Editing a minibinder against a Clostridium 2'-5' RNA ligase

The target is a 2'-5' RNA ligase from Clostridium.

Target sequence: MKYAIELYFDKETEEKILKLAKGIARERISEKYLEWKTRPHITIAIFNDIDIEKCDKLLKEIAKDTKSFPALLSSIGVFNNTRTVYLAPVVCGELIALHKNIHETFAFCDHSGWEYYTAGQWVPHCAVMLGSEDKESASVEATKYVIENYEVFPNSRYEEIGFVEVVMPVKEIKPHKLSISM

Starting minibinder: MKTVLDLFLDLLKKGKDVQILQHKPDGKLVVVVPNSFYMDDGDTVTYRYDHYYLEDGELKEETVEYTFDLK

Backbone model:
Amino acid sequence: MKYAIELYFDKETEEKILKLAKGIARERISEKYLEWKTRPHITIAIFNDIDIEKCDKLLKEIAKDTKSFPALLSSIGVFNNTRTVYLAPVVCGELIALHKNIHETFAFCDHSGWEYYTAGQWVPHCAVMLGSEDKESASVEATKYVIENYEVFPNSRYEEIGFVEVVMPVKEIKPHKLSISM
Amino acid sequence: MKTVLDLFLDLLKKGKDVQILQHKPDGKLVVVVPNSFYMDDGDTVTYRYDHYYLEDGELKEETVEYTFDLK
């Protein structure tokens, strides 16, 4: 069973990104993203089979100790081999520190086959179109749609983190709120 | 090469993973190809990108690095 750690945005940003993915589907470019029933997210890590109760407790403590921080989604990208169209964040020290903390905390978990999420290989991204089963032009069409319909939201923040079970539809375990600096 | 979108499509056809940087201070679009990421001694992380853009109809290329201190 495959489990992922997903980093989520503030609600307004999440709604804007989901609206974008819905627009791509409405234009008949691709519906695959919406079939997963997933929230817009950045995947930090993927593991094969975990003790979910133990791991969720550890993640809850990380969330408690991690202050919410800016999530400027400044780029539109395509992974050529999967034809995935995505928004990419400006990489900041807080994001890299969170990634490092997660991979250190969960070093005991089996991440075999998911090395693309480890340090040195990780390209942070928030998918809006999953095009591997669509015609090759779909990623170009989706990219053009995103260019025409997406504006960078300067107030975007990361606000939640949680495990999901990677099945169709996605099974969310329990998202945890990041700490608010008061 | 006529537009940033033409450049994007050309690089994609050549098998590159590509990004269009929409948040640039001068408002211009730059096609960005992620090159490498690495951690140096565990205290810093460096991201390395190849930037491609058009200036007076000519293709320009430069490598840009961003380094973050994690300590």
């Amino acid at each position: 069973m495959k489990y992922a750690i997903e980093l989520y945005f503030d609600k307004e940003t999440e709604e804007k990104i989901l609206k974008l993915a819905k627009g791509i589907a409405r234009e008949r470019i691709s519906e695959k993203y919406l079939e997963w029933k997933t929230r817009p997210h950045i995947t930090i890590a993927i593991f094969n089979d975990i003790d979910i109760e133990k791991c969720d407790k550890l993640l809850k403590e990380i969330a408690k100790d991690t202050k919410s921080f800016p999530a400027l989604l400044s780029s539109i990208g395509v992974f050529n081999n999967t034809r995935t169209v995505y928004l990419a964040p400006v990489v900041c020290g807080e994001l890299i520190a969170l990634h490092k903390n997660i991979h250190e905390t969960f070093a005991f978990c089996d991440h075999s086959g998911w090395e693309y999420y480890t340090a040195g290989q990780w390209v942070p991204h928030c998918a809006v179109m999953l095009g591997s089963e669509d015609k090759e032009s779909a990623s170009v069409e989706a990219t053009k749609y995103v260019i025409e319909n997406y504006e960078v939201f300067p107030n975007s923040r990361y606000e939640e983190i949680g495990f999901v079970e990677v099945v169709m539809p996605v099974k969310e375990i329990k998202p945890h709120k990041l700490s608010i600096s008061m | 090469m006529k537009t940033v979108l033409d450049l994007f499509l050309d690089l994609l056809k050549k098998g590159k993973d590509v990004q269009i940087l929409q948040h640039k201070p001068d408002g211009k679009l730059v096609v960005v190809v992620p090159n490498s990421f690495y951690m140096d001694d565990g205290d810093t992380v460096t991201y390395r990108y190849d930037h491609y853009y058009l200036e007076d109809g000519e293709l320009k290329e430069e490598t840009v690095e961003y380094t973050f201190d994690l300590k």

All structures and outcomes here are computed predictions, with no experimental check.

Trial 1 is D17E, and predicted binding is far lower than for the starting design. The binder's D17 sits in a loop, resting against target F79 and hydrogen bonding to the backbone of target N80. Glutamate keeps the charge but is one carbon longer, which may carry it past that backbone partner. The variant has no reliable modelled pose to confirm this, and D17 stays.

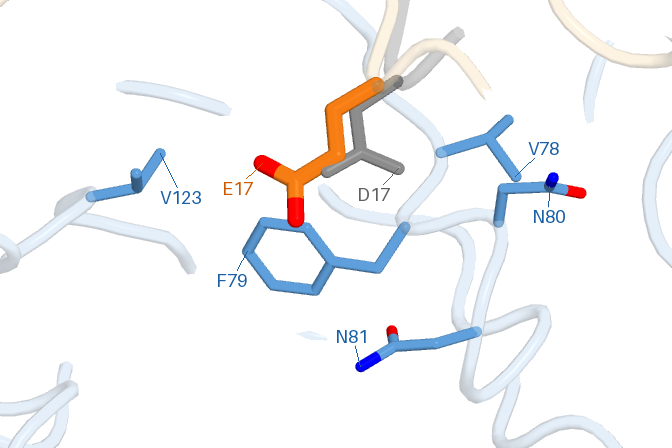
D17E near target F79 and N80, with the old side chain in gray, the new one in orange and target residues in blue. Dashes in these pictures mark polar contacts in a single prediction; the text counts only contacts that most of the models share.

Trial 2 pairs L21Y with H23D, and predicted binding comes out about level with the best design so far. Both are on the binder's first strand. Position 21 only grazes target S74 and S75 as either leucine or tyrosine, and position 23 makes no lasting contact either way, which probably explains the tolerance. Neither edit is kept.

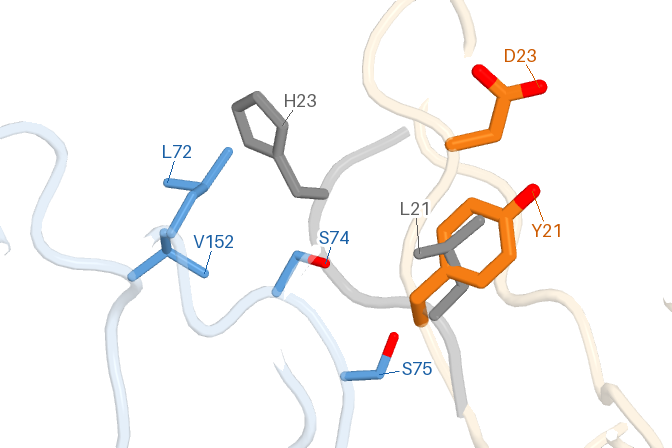
L21Y and H23D, with target S74, S75 and V152.

Trial 3 combines D17T, V18A, Q19V and Q22A, and in a word the prediction is worse. The binder's V18 pairs backbone to backbone with target V78, and its Q19 lies against target G77 and Y86, hydrogen bonding to the tyrosine. Q22 is marginal. Valine cannot make Q19's side-chain bond, and threonine may not replace D17's, but with four edits and no dependable pose I can't single one out. All are dropped.

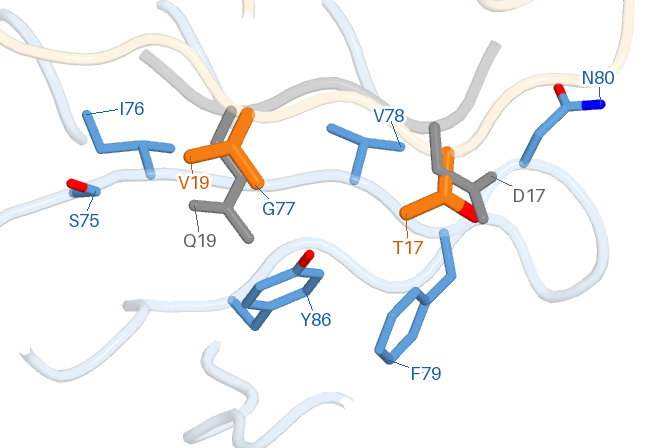
Q19V and D17T, with target G77, F79, N80 and Y86.

Trial 4 is L9V, which will presumably bind on par with the best design so far. Both side chains reach from the binder's helix to target V140, so a smaller hydrophobic residue seems sufficient. Elsewhere, binder F68 gains contact with target G93, while binder G42 loses its backbone hydrogen bond to target K100. L9 stays.

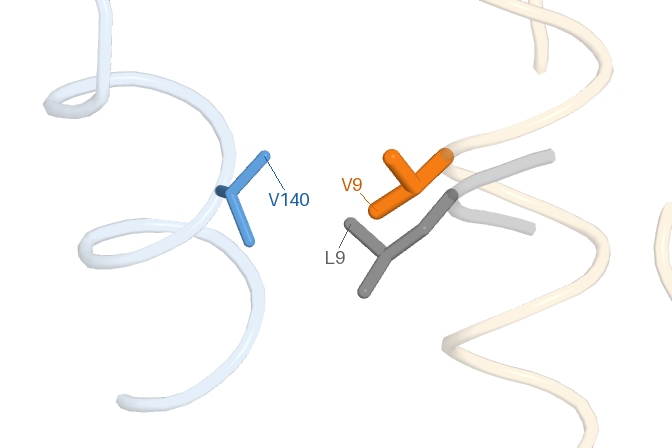
L9V beside target V140.

Trial 5 brings L9E, L12K, V18T and V45A, and together they lower predicted affinity. Binder L9 covers target V140, L12 sits against target V78 and N80, and V45, on the third strand, meets target I96. The edits put charges at two hydrophobic contacts, shrink another and make the pairing strand more polar. Any of that could hurt, and no trustworthy pose emerges. The set is discarded.

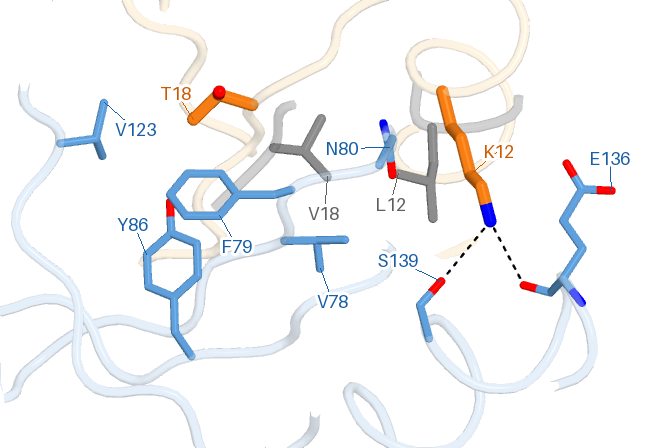
L12K and V18T, with target V78, F79 and N80.

Trial 6 is I20V, and the binder is predicted to be impaired relative to the best design so far. Its I20 pairs with the backbone of target I76 while the side chain reaches I147 on a target helix. Valine suits strands but is one carbon smaller, so it may leave that contact underfilled. The model finds no convincing pose, and I20 stays.

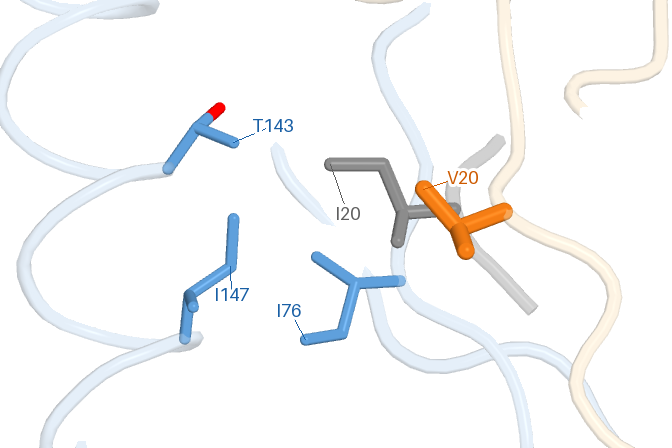
I20V, with target I76, T143 and I147.

Trial 7 is I20W with G42S, and predicted binding is lower. Tryptophan may be too bulky for the space by target I147. Binder G42, whose backbone bonds to target K100, may also need glycine's flexibility in its loop. The pose is again uncertain and the two effects can't be separated, so neither edit is retained.

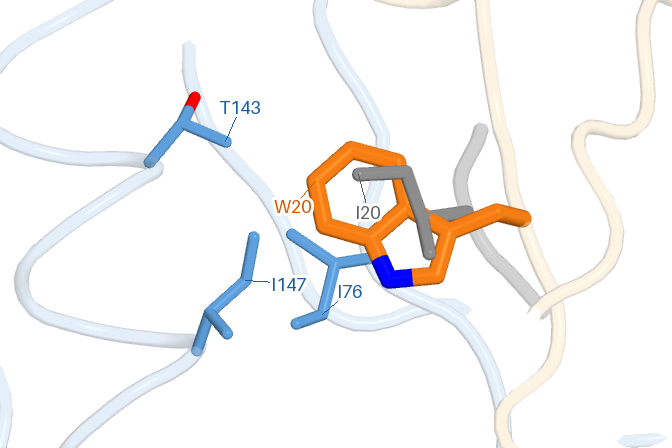
I20W, with target I76, T143 and I147.

Trial 8 is F37I, and against the best design so far the prediction is far better. On the binder's second strand, phenylalanine lies against target loop residues G120 and W122, whereas isoleucine meets G120 and Q121. Binder Y47 now hydrogen bonds to the backbone of target W122, M39 reaches target G120 and F68 reaches target G93. My inference is that the smaller, branched side chain lets the sheet settle better against this loop, outweighing the lost contacts of binder G42 with target K100 and binder L70 with target I96. F37I is carried forward.

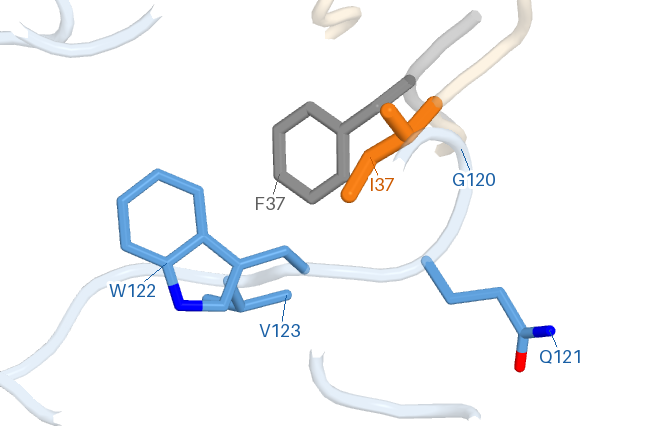
F37I beside target G120, Q121, W122 and V123.

Trial 9 is F8L with L21I, and I'd sum up the prediction as much worse. The binder's F8 spans target V78 and T143, but leucine reaches only T143. Position 21 shifts from target S74 to S75, and the backbone bonds from binder K16 to target N80 and binder Q22 to target S74 disappear. The smaller helix residue may loosen the fit, though L21I could contribute too. Both are dropped.

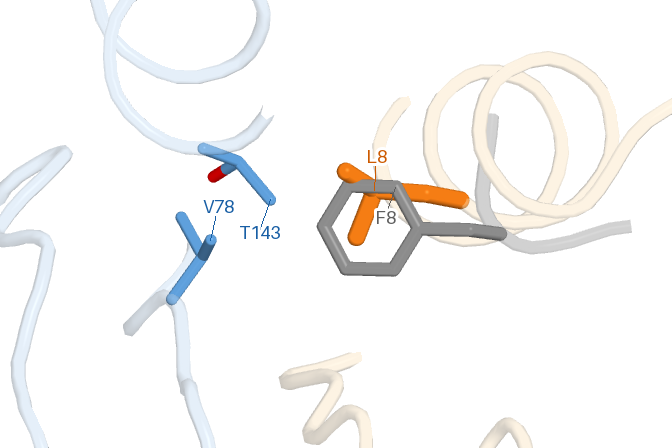
F8L, with target V78 and T143.

Trial 10 is I20T, which is expected to bind far more weakly than the best design so far. Threonine keeps the backbone pairing with target I76 and adds hydrogen bonds to target S75 and I76, but gives up contact with target I147. The backbone bonds from binder K16 and Q22 go as well. Taken with valine and tryptophan, this suggests a hydrophobic spot sized for isoleucine, where extra hydrogen bonds don't compensate. I20 stays.

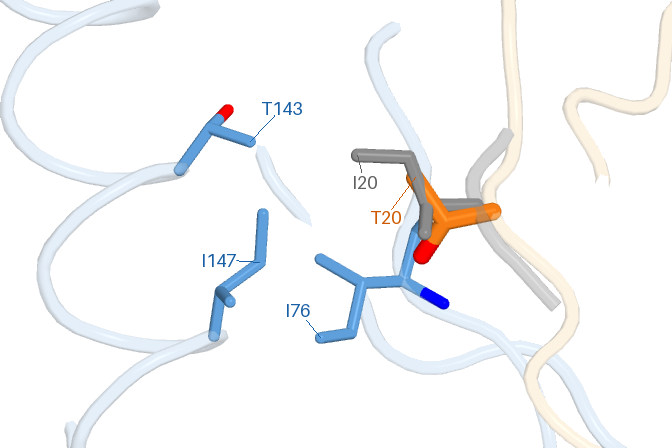
I20T, with target I76, T143 and I147.

Trial 11 is F8S with V18F, and the pair sharply lowers predicted affinity. Serine removes the binder's ring from target V78 and T143, while phenylalanine adds bulk where the binder's strand pairs with V78. A cavity or crowding could be responsible, but there is no credible pose to judge from. Neither edit survives.

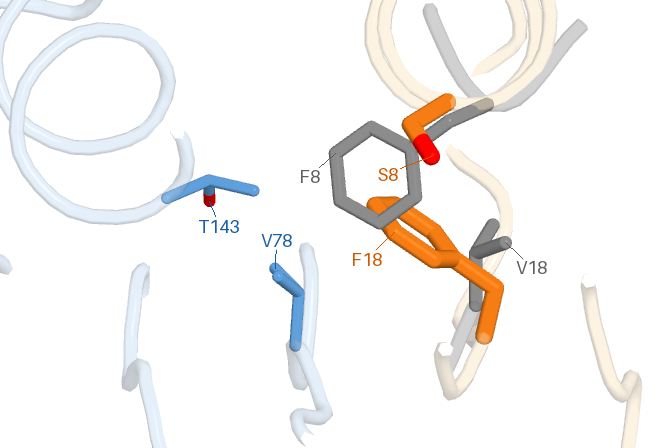
V18F and F8S, with target V78 and T143.

Trial 12 is L5W with P34L, and the binder's predicted binding improves on the best design so far. On the binder's helix, L5 touches only target K144, whereas tryptophan spreads over V140, T143, K144 and I147. On the second strand, P34 has no consistent contact, and leucine reaches target V123 while restoring a backbone NH. Both plausibly bury more hydrophobic surface, so the credit can't be divided. Both are carried forward.

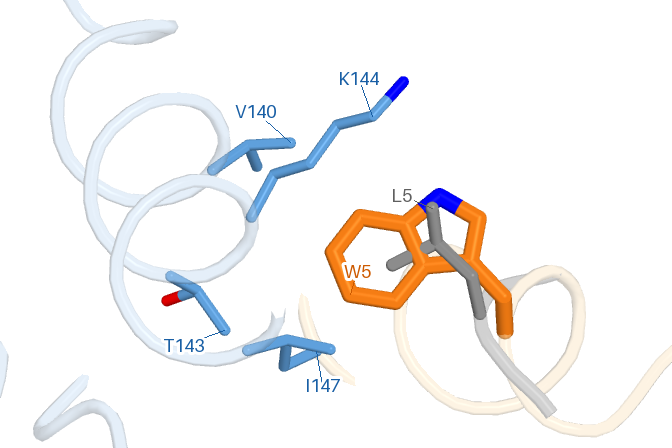
L5W, with target V140, T143, K144 and I147.

Trial 13 combines Q19E, P25E, V45L and L54F, and predicted binding is higher. Binder E19 keeps glutamine's hydrogen bond to target Y86, adds one to target S75 and also touches target I76. A carboxylate is a good acceptor for those two hydroxyls. Binder L45 meets target I96 as valine did, I20 regains contact with target I147, and positions 25 and 54 stay off the interface. Q19E is a tempting explanation, but it isn't tested alone. All four are kept.

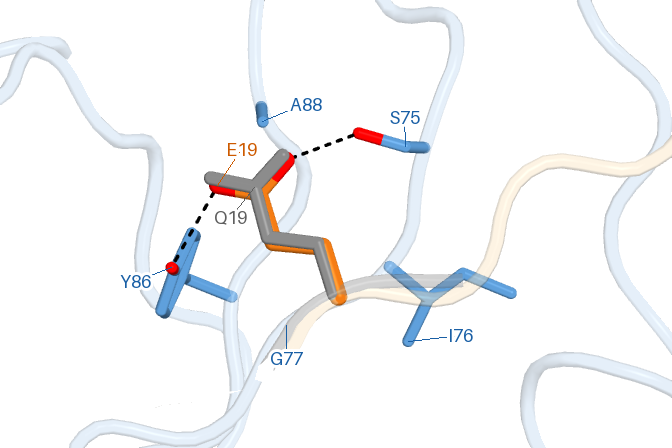
Q19E, with target S75, I76, G77 and Y86.

Trial 14 brings L12M, G15N, L21W and L45V, and the prediction is worse than for the best design so far. Methionine keeps the binder's contacts with target V78 and N80, position 15 still only brushes N80, and valine still meets target I96. Tryptophan hydrogen bonds to target S75 but leaves S74. Elsewhere, binder E19, I20 and L34 lose contact with target I76, I147 and V123 respectively. That suggests a shifted fit, with no one edit clearly responsible, and none is kept.

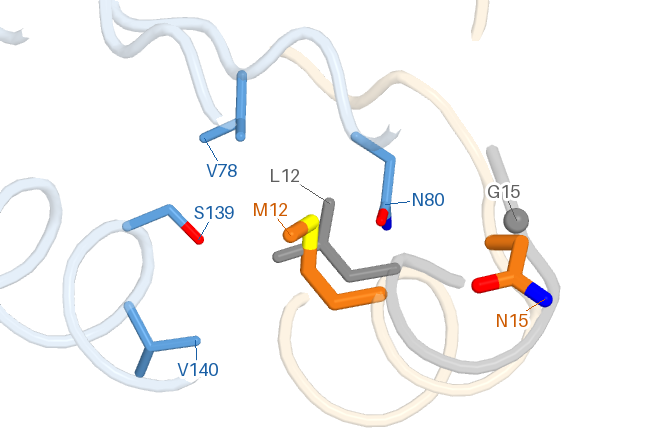
L12M and G15N, with target V78, N80 and V140.

Trial 15 is V4I with K14E, and in a word the prediction is neutral. Neither binder helix position holds on to the target before or after, which likely explains why even a charge reversal matters little. Binder W5 slips off target V140 and L21 off target S74 without evident cost. The edits are left out.

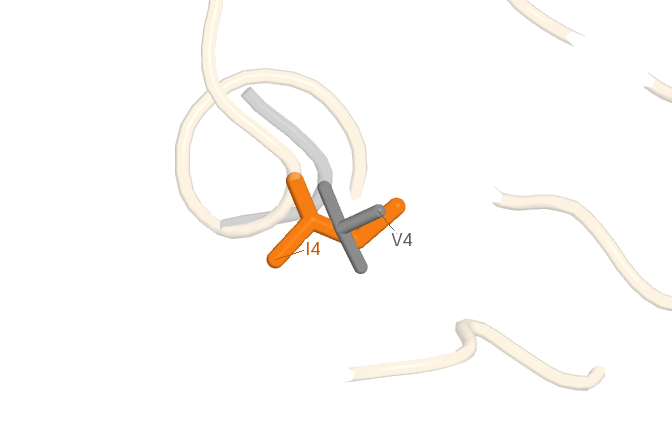
V4I, with no target residue close enough to draw.

Trial 16 is T3K with D10K, which will presumably bind about as well as the best design so far. The added positive charges, just before and within the binder's helix, find no regular target partner, nor did the original residues. Binder Q22 gains backbone pairing with target S74, while I20 loses contact with target I147. These edits are also left out.

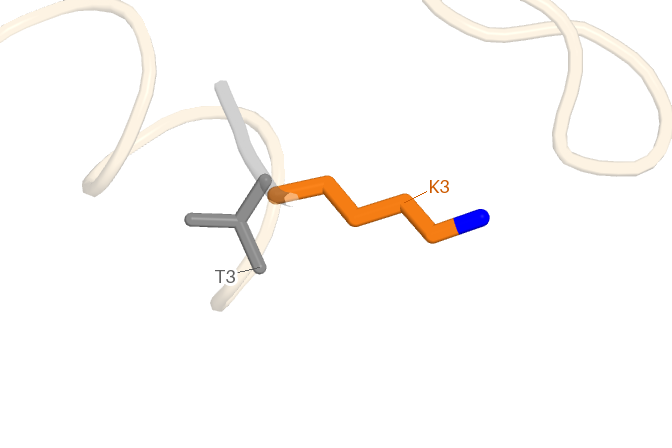
T3K, with no target residue close enough to draw.

The best design overall comes from trial 13 and carries L5W, Q19E, P25E, P34L, F37I, V45L and L54F. It has a confidently modelled interface and is predicted to bind far better than the start.

Final sequence: MKTVWDLFLDLLKKGKDVEILQHKEDGKLVVVVLNSIYMDDGDTLTYRYDHYYFEDGELKEETVEYTFDLK

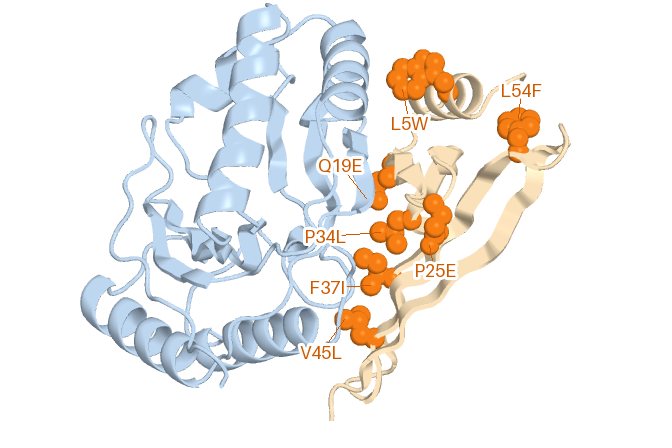
The final complex, with the target in pale blue, the binder in pale orange and side chains that differ from the start as orange spheres.

For this target, the predictions favor a binder strand that pairs with target I76 and V78 through binder positions 20 and 18. Around that pairing, they favor aspartate at 17 for the target N80 backbone and isoleucine at 20 facing target I147. Position 19 seems to suit a hydrogen bond acceptor for target S75 and Y86, such as the glutamate that arrived in a group.

The favored binder helix offers hydrophobic side chains to target V78 and the helix from V140 to I147: aromatics at 5 and 8, leucine at 12, and leucine or valine at 9. On the binder's sheet, isoleucine at 37 against target G120 and Q121 is the clearest single gain. It is joined by L34 on target V123, Y47 bonding to target W122, and L45, Y47 and F68 covering target V91 and I96 between them.

The predictions argue against lengthening binder D17, making I20 smaller or polar, and returning to phenylalanine at 37. With less certainty, because the edits were grouped, they also disfavor a bulky residue at 18 or 20, a smaller one at 8, and charges at 9 and 12. The edits tried away from the interface at 3, 4, 10, 14 and 23 make little predicted difference.